Designing an antibody Fv against the quinol monooxygenase YgiN

The chemical problem at this site on YgiN, a quinol monooxygenase from Thermoactinomycetaceae, is that greasy and charged groups lie side by side. Its helices mix leucine and isoleucine with lysine and glutamate, and the neighboring strands offer both hydrophobic side chains and polar backbone. A binder has to cover the nonpolar parts without stranding a charge or a hydrogen-bonding group.

Target: MNTHFGMYVKFTSHKGKRDLLVKELLTAAKNLQSIEGCLLYIINSSSSDENTVWVTEVWESPEAHKASLLLEESKAAIERAKNLIISVESIELSTIGGKGL

Starting Fv: VH: DVQLQESGPSLVKPSQTLSLTCSVTGDFNIFGFWSWIRKFPGNRLEYMGYVMGIGRIGYNPSLKSRISITRDTSKNQYYLDLNSVTTEDTATYYCANLQTGYWGQGTLVTVSA VL: DIVLTQSPATLSVTPGNSVSLSCRASQSVKKLLHWYQQKSHESPRLLIKFASKLESGIPSRFSGSGSGTDFTLSINSVETEDFGMYFCQQDYSLLSTFGGGTKLEIK

Predicted structure:
């Protein structure tokens, strides 16, 4: 049974900045298409909180996730988004499987 | 560019908790691995652990029962708590972001009665 | 965890000569191996990252090579300011580790 490294990441945006944050996260997701260790990267707007974006991530391993953050493209994306974000929280998961994987 | 600075007590008594603060000037990258490292007498470096701005943590197994690393992204700070110290915890403590190679100046903490 | 073994522990050299320092990893760290210099009472100074990339402001007499498990730091024509401790550090695993260091001292 092969399990993967999963995360739910909660971004809280500044008021009125959620759509801009979503745009930056979609750009990051596009850049991840070339990253072999990233299995899933889904951006979700909260239906109940206009300042919240959830990202569902699945990586082959925690090390694969760390390696992706060392890339210059990742640094540039984070730099562009930092002023849109009030806070970020995450929940670590052991991803067992499912449709889409 | 990022600058890091350690602050906290230079003398701690055995069995107490060593508490240090790292203040970060510049970009407190929420995906950075904000680390604590210590250097013992005799020049041995030990990686103690990290906290990410997104809240993920990792601790050196040799310290896992005694260590806590936390952060406050609104203050651009992260923290080390090391419980139940002994004289063998005497070391120079550094905060660092190893992804960028930036280290603080280091602070010598002596554990003595 | 990934153990980094540095050799030699001490290297005595006359200024002007060239030296090589070794770092061997207990498992592959790909190219995620960095080299630091630390002089007495100073913070570590990053010299080489990603095995071979020279940091800005570091003299070109420093170079790094290797990948996987075997890495080398070379100093061409050692200068008196180069004496001190040298550490390798892997950043492949979630918990980074350091080698035991090589002391470069004047012969």
């Amino acid at each position: 049974m092969n399990t993967h490294f999963g995360m739910y990441v909660k971004f809280t945006s500044h008021k009125g900045k959620r759509d801009l944050l979503v745009k930056e996260l979609l750009t990051a997701a596009k850049n991840l298409q070339s990253i072999e260790g990233c299995l899933l990267y889904i951006i979700n707007s909260s239906s109940s909180d206009e300042n919240t974006v959830w990202v569902t991530e699945v990586w082959e391993s925690p090390e694969a996730h760390k390696a992706s953050l060392l890339l210059e493209e990742s640094k540039a994306a984070i730099e562009r988004a930092k002023n849109l974000i009030i806070s970020v929280e995450s929940i670590e998961l052991s991803t067992i499987g499912g449709k889409g994987l | 560019d990022v600058q890091l600075q350690e602050s906290g007590p230079s003398l701690v008594k055995p069995s107490q908790t060593l508490s240090l603060t790292c203040s970060v000037t510049g970009d407190f990258n929420i995906f950075g691995f904000w680390s604590w490292i210590r250097k013992f007498p005799g020049n041995r470096l030990e990686y103690m652990g990290y906290v990410m701005g997104i809240g993920r943590i990792g601790y050196n197994p040799s310290l896992k029962s005694r260590i806590s690393i936390t952060r406050d992204t609104s203050k651009n700070q992260y923290y080390l708590d090391l419980n139940s110290v002994t004289t063998e915890d005497t070391a120079t403590y550094y905060c660092a972001n190893l992804q960028t190679g930036y280290w603080g100046q280091g602070t010598l903490v002596t554990v003595s009665a | 965890d990934i153990v980094l073994t540095q050799s030699p522990a001490t290297l005595s050299v006359t200024p002007g000569n060239s030296v090589s320092l070794s770092c061997r990893a207990s498992q592959s760290v790909k190219k995620l191996l960095h080299w630091y210099q630390q002089k007495s009472h100073e913070s570590p100074r990053l010299l080489i990252k990603f095995a071979s990339k020279l940091e800005s402001g570091i003299p070109s007499r420093f170079s790094g090579s290797g990948s996987g498990t075997d890495f080398t730091l070379s100093i061409n024509s050692v200068e008196t300011e180069d004496f001190g401790m040298y550490f390798c550090q892997q950043d492949y695993s979630l918990l980074s580790t350091f080698g035991g260091g090589t002391k470069l001292e004047i012969k």

All structures and effects here come from computational prediction, so real binding may differ. H: and L: mark the binder's heavy and light chains, unprefixed residues belong to the target, and numbering runs sequentially along each chain. Each mutant is built on and compared with the baseline, the best design up to that point.

1. The first mutant changes H:Ile54 to Trp and H:Arg56 to Gly, both in CDR-H2. The isoleucine lies against Val88 and Ser90 and hydrogen-bonds to Ser90 through its backbone, while the arginine contacts Phe5 and forms a salt bridge with Glu92. This mutant scores below the starting design, which remains the baseline. It has no reliable binding geometry to inspect. A bulky indole might crowd the strand, and glycine removes a side chain while loosening the loop, but the two effects cannot be separated.

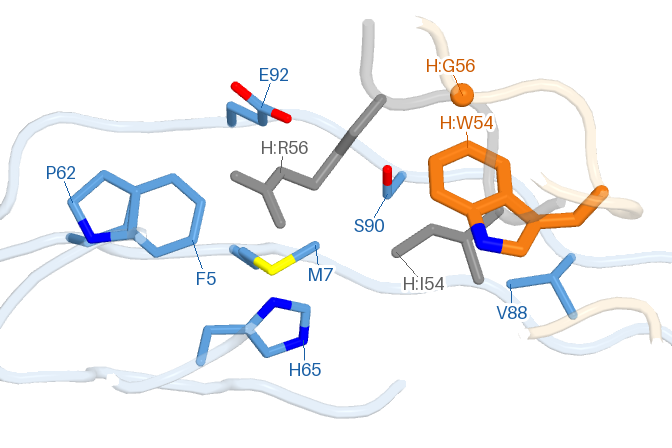
H:Ile54 to Trp and H:Arg56 to Gly near Phe5, Val88, Ser90 and Glu92, with old side chains in gray, new ones in orange and target residues in blue. Here and below, any dashes link polar atoms that lie close in one sampled model; only those that persist from model to model count as bonds in the text.

2. In CDR-L3, where the starting residue rests against helical Pro62 and Lys66, the mutation is L:Leu94 to Val. Predicted affinity increases, and this becomes the baseline. Valine keeps Pro62, contacts Glu63 and makes a backbone hydrogen bond to it. The shorter side chain probably lets the loop settle closer to the helix. The gain comes even though H:Asn29, H:Phe31 and H:Gln99 lose contact with Ile78, Phe11 and Leu70, respectively.

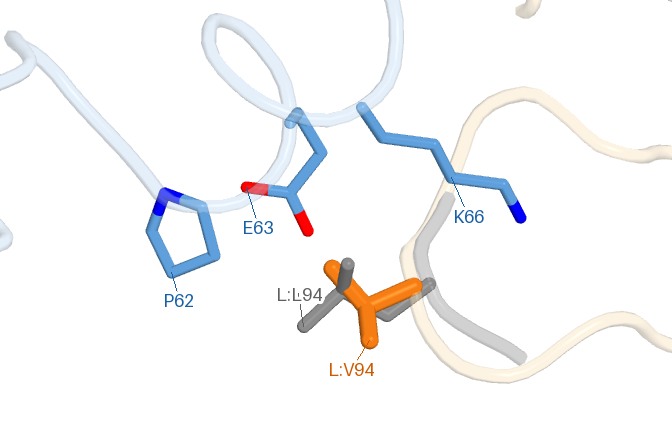
L:Leu94 to Val beside Pro62, Glu63 and Lys66.

3. Changing H:Arg56 to Glu reverses the charge of a residue that touches Phe5 and Met7 and pairs with Glu92. The mutant is expected to be a much weaker binder and is dropped. No trustworthy placement on the target emerges. The likely cause is repulsion, since a carboxylate would now face Glu92 where a positive group used to sit.

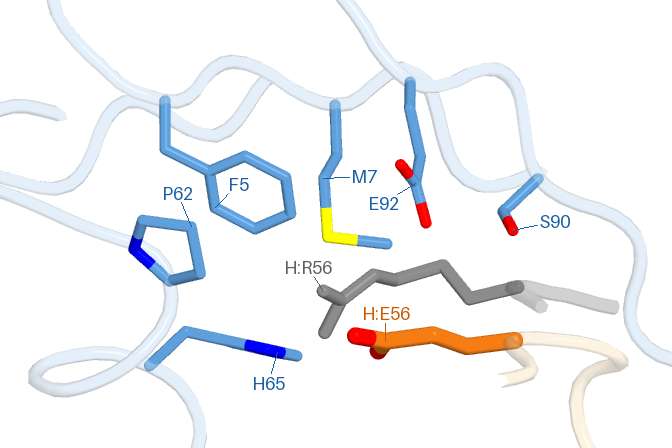
H:Arg56 to Glu with Phe5, Met7 and Glu92 nearby.

4. In CDR-H1, H:Ile30 to Tyr replaces a side chain whose only partner is Val88. The modelled interface improves, and the tyrosine is carried forward. It reaches Ile85 and Ser87 as well as Val88 and hydrogen-bonds to the backbone of Ile86, while H:Phe31 regains Phe11. Tyrosine plausibly suits this stretch because its ring covers the strand and its hydroxyl can satisfy an exposed backbone group.

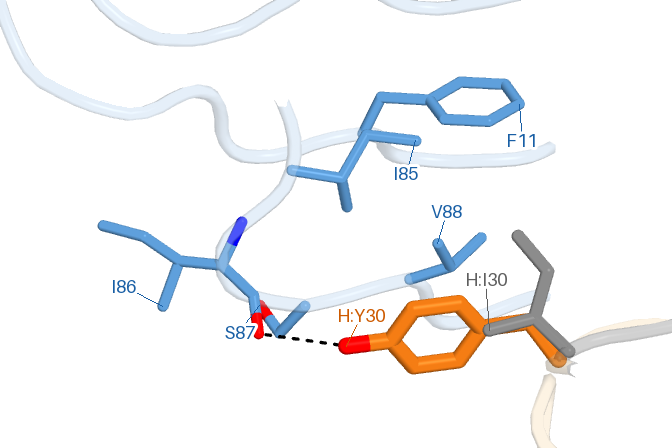
H:Ile30 to Tyr alongside Ile85, Ile86, Ser87 and Val88.

5. The mutation L:Tyr92 to Phe removes the hydroxyl from a CDR-L3 residue that only grazes Glu63 and Lys66. Predicted affinity is essentially unchanged, so the baseline keeps tyrosine. Phenylalanine still brushes Glu63, and the hydroxyl appears to contribute little.

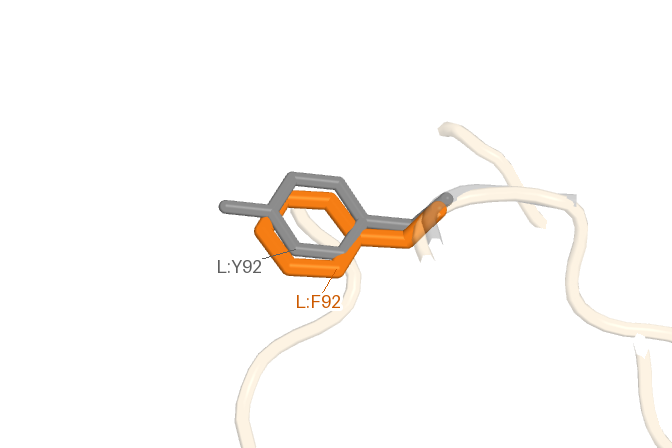
L:Tyr92 to Phe, with no target residue close enough to be drawn.

6. Next, L:Val94 to Ile adds a carbon to a residue that contacts Pro62 and Glu63 and makes backbone hydrogen bonds to Glu63 and Lys66. This is predicted to diminish binding, and valine stays. Isoleucine touches all of those residues but loses the hydrogen bond to Glu63. Since both leucine and isoleucine trail valine, size seems to matter more than branching, perhaps because extra bulk holds the loop off the helix.

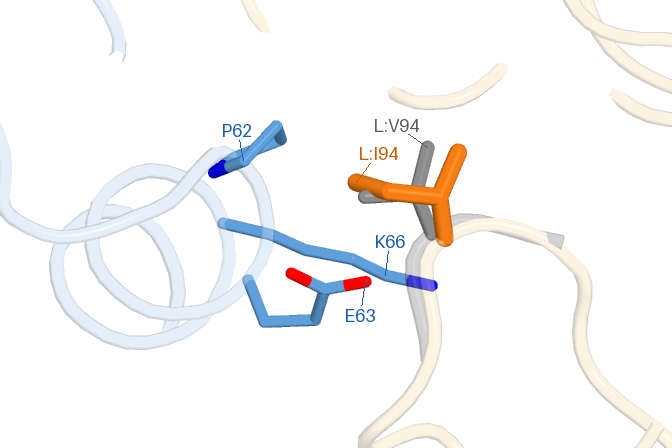
L:Val94 to Ile next to Pro62, Glu63 and Lys66.

7. This mutant combines H:Arg56 to Lys with L:Ser93 to Ile. In the baseline, the arginine touches Phe5 and pairs with Glu92, and the CDR-L3 serine makes a backbone hydrogen bond to Lys66. The pair scores far below the baseline and is discarded. The predicted complex is too uncertain for contacts to be read, and this result alone cannot assign the loss to either mutation.

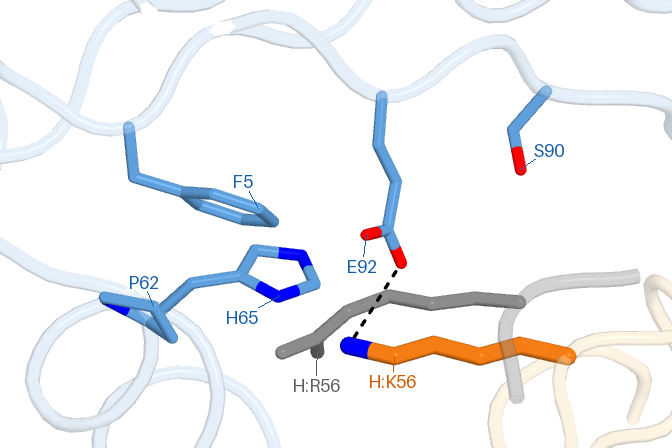
H:Arg56 to Lys in the neighborhood of Phe5, His65 and Glu92.

8. Here H:Arg56 to Lys is made alone, at the same contacts with Phe5 and Glu92. Predicted affinity decreases, and arginine is retained. Lysine keeps both the Phe5 contact and the salt bridge, and L:Phe50 and L:Asp91 pick up Leu70, but H:Ile54 loses its hydrogen bonds to Ser90. Preserving the charge is therefore not enough, possibly because lysine shifts the loop against the strand. The loss is smaller than in mutant 7, suggesting that L:Ile93 does additional harm there.

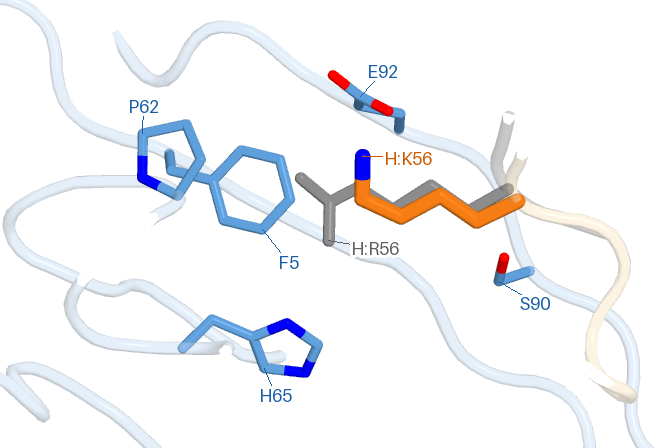
H:Arg56 to Lys as a single mutation, shown with Phe5, Ser90 and Glu92.

9. H:Gly32 to Ala adds a methyl group at a CDR-H1 position that has no consistent contact with the target. The mutant scores above the baseline and replaces it. Alanine makes no regular contact either, so the contacts do not explain the gain. It may stiffen the loop between H:Phe31 and H:Phe33, since alanine allows fewer backbone conformations than glycine.

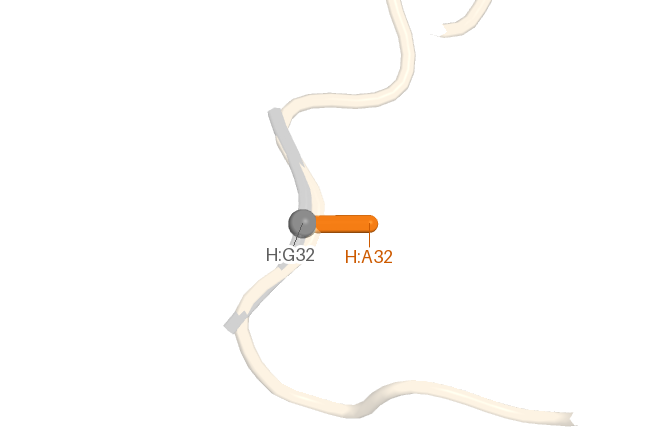
H:Gly32 to Ala, with no target residue near enough to appear.

10. Also in CDR-H1, H:Asn29 to Asp puts a charge on a residue that just brushes Ile78. The mutant scores about level with the baseline, and asparagine stays. Aspartate makes the same marginal contact, so the position is probably too peripheral for this change to matter.

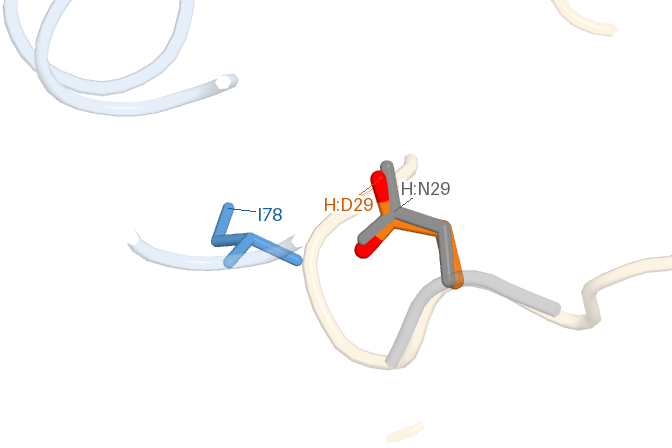
H:Asn29 to Asp near Ile78.

11. With H:Arg56 to Leu, a nonpolar side chain replaces one that now touches Phe5, hydrogen-bonds to His65 and pairs with Glu92. Predicted affinity holds roughly steady, and the baseline is unchanged. Leucine simply leans against Glu92, and H:Tyr30 loses Ile85. The salt bridge thus appears dispensable: leucine does without it and matches arginine, whereas lysine keeps it and falls behind. Fit within the loop may count for more than positive charge.

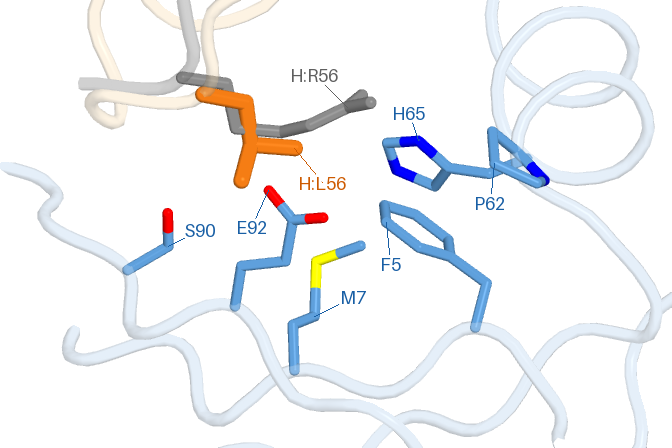
H:Arg56 to Leu among Phe5, Met7, His65 and Glu92.

12. The mutation H:Phe31 to Leu shrinks the CDR-H1 side chain that sits among Phe11, Leu69 and Ile78. The modelled interface deteriorates, so phenylalanine is kept. Leucine holds Leu69 and Ile78 but no longer reaches Phe11. H:Tyr30 picks up Phe11 and Ile78 while giving up Ser87 and its hydrogen bond to Ile86, and H:Gln99 loses Leu70. Leucine probably underfills this hydrophobic patch, drawing the tyrosine away from the strand.

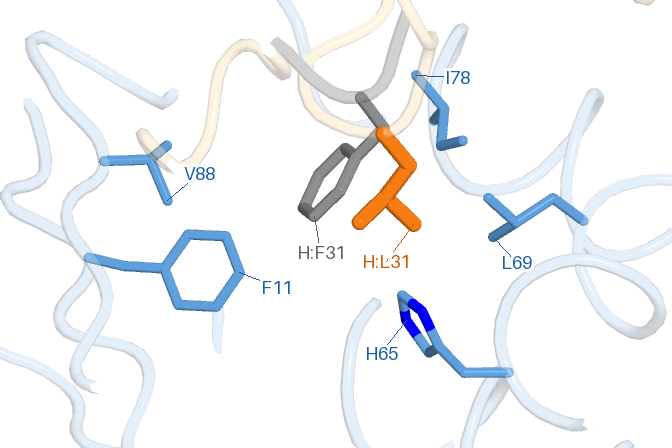
H:Phe31 to Leu surrounded by Phe11, Leu69 and Ile78.

13. This mutant pairs H:Thr100 to Asp in CDR-H3 with L:Asp91 to Leu in CDR-L3. The threonine has no lasting target contact, while the light-chain aspartate forms a salt bridge with Lys66. Together the mutations are predicted to boost binding, and both enter the baseline. H:Asp100 forms a salt bridge with Lys75, and L:Leu91 contacts Leu70 and makes a backbone hydrogen bond to Lys66. L:Leu32 also gains Leu70, while H:Tyr30 loses Ile85. Relocating a salt bridge and covering an exposed leucine could each help, but neither mutation is tested alone.

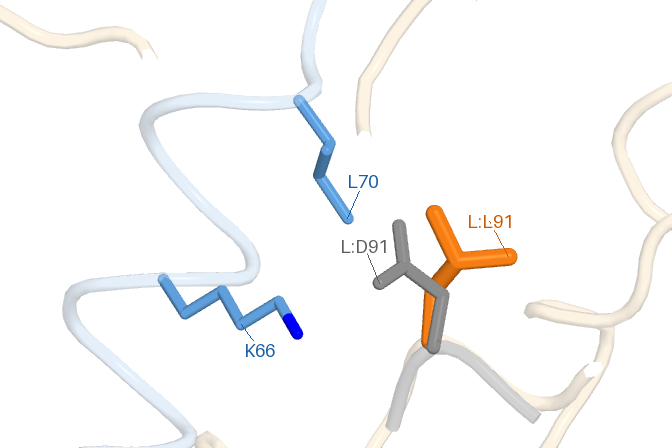
L:Asp91 to Leu beside Lys66 and Leu70.

14. Changing H:Tyr30 to Glu replaces the residue that lies over Ser87 and Val88 and hydrogen-bonds to the Ile86 backbone. The mutant is expected to be a weaker binder and is set aside. Glutamate only skims Val88, and a salt bridge gained between H:Asp27 and Lys82 does not compensate. The likely reason is that glutamate offers neither a broad ring nor a hydrogen-bond donor in its side chain.

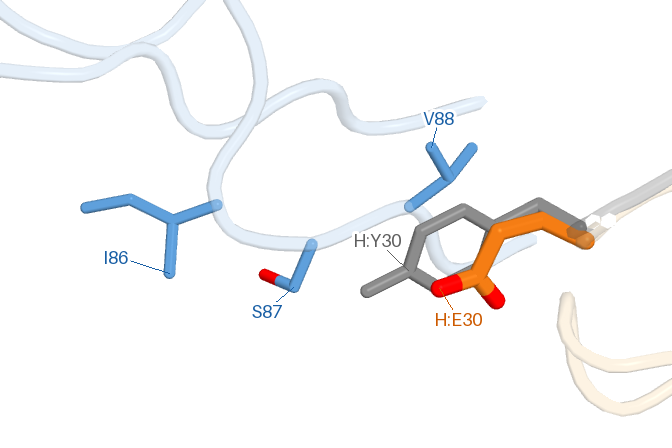
H:Tyr30 to Glu by Ile86, Ser87 and Val88.

15. Here H:Asp27 to Ser in CDR-H1 accompanies H:Gln99 to Lys in CDR-H3. The aspartate sits near the similarly charged Glu79, and the glutamine rests on Leu70. Predicted affinity decreases, and neither mutation is kept. Serine makes only slight contact with Glu79, while lysine retains Leu70 and hydrogen-bonds to the backbone of Leu69 and Leu71. H:Asn29 also gains Ile78, and H:Arg56 gains a hydrogen bond to His65. These contacts look favorable and leave the loss unexplained.

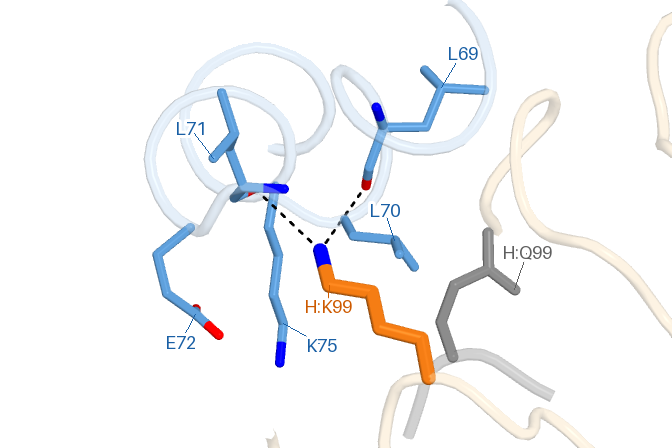
H:Gln99 to Lys near Leu69, Leu70, Leu71 and Lys75.

The best design overall is mutant 13, which carries H:Tyr30, H:Ala32, H:Asp100, L:Leu91 and L:Val94. It scores far above the starting design, and its interface is predicted with confidence.

Final Fv: VH: DVQLQESGPSLVKPSQTLSLTCSVTGDFNYFAFWSWIRKFPGNRLEYMGYVMGIGRIGYNPSLKSRISITRDTSKNQYYLDLNSVTTEDTATYYCANLQDGYWGQGTLVTVSA VL: DIVLTQSPATLSVTPGNSVSLSCRASQSVKKLLHWYQQKSHESPRLLIKFASKLESGIPSRFSGSGSGTDFTLSINSVETEDFGMYFCQQLYSVLSTFGGGTKLEIK

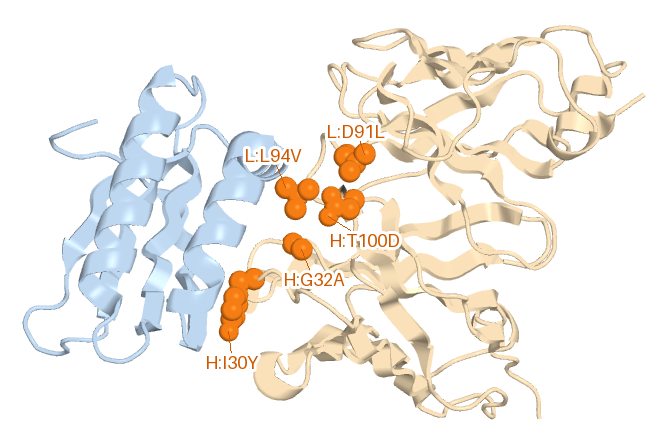
The final complex, with the target in pale blue, the binder in pale orange and the side chains that differ from the start as orange spheres.

The predictions favor a binder that covers the target's hydrophobic patches and hydrogen-bonds along its strand. That means phenylalanine at H:31 against Phe11, Leu69 and Ile78, and tyrosine at H:30 over Ser87 and Val88, bonded to the Ile86 backbone. Alanine is preferred to glycine at H:32. H:Ile54 holds Ser90 through backbone hydrogen bonds, and H:56 accepts arginine or leucine beside Glu92.

On the helical side, the models favor a compact valine at L:94 against Pro62, with CDR-L3 backbone bonding to Lys66. Leucine at L:91 on Leu70 and aspartate at H:100 opposite Lys75 are supported as a pair. They disfavor glutamate at H:30, glutamate or lysine at H:56, leucine in place of H:Phe31, and added bulk at L:94 and probably L:93. Like charges remain close at H:Asp27 and Glu79 and at L:Lys49 and Lys75, but nothing here shows that removing them would help.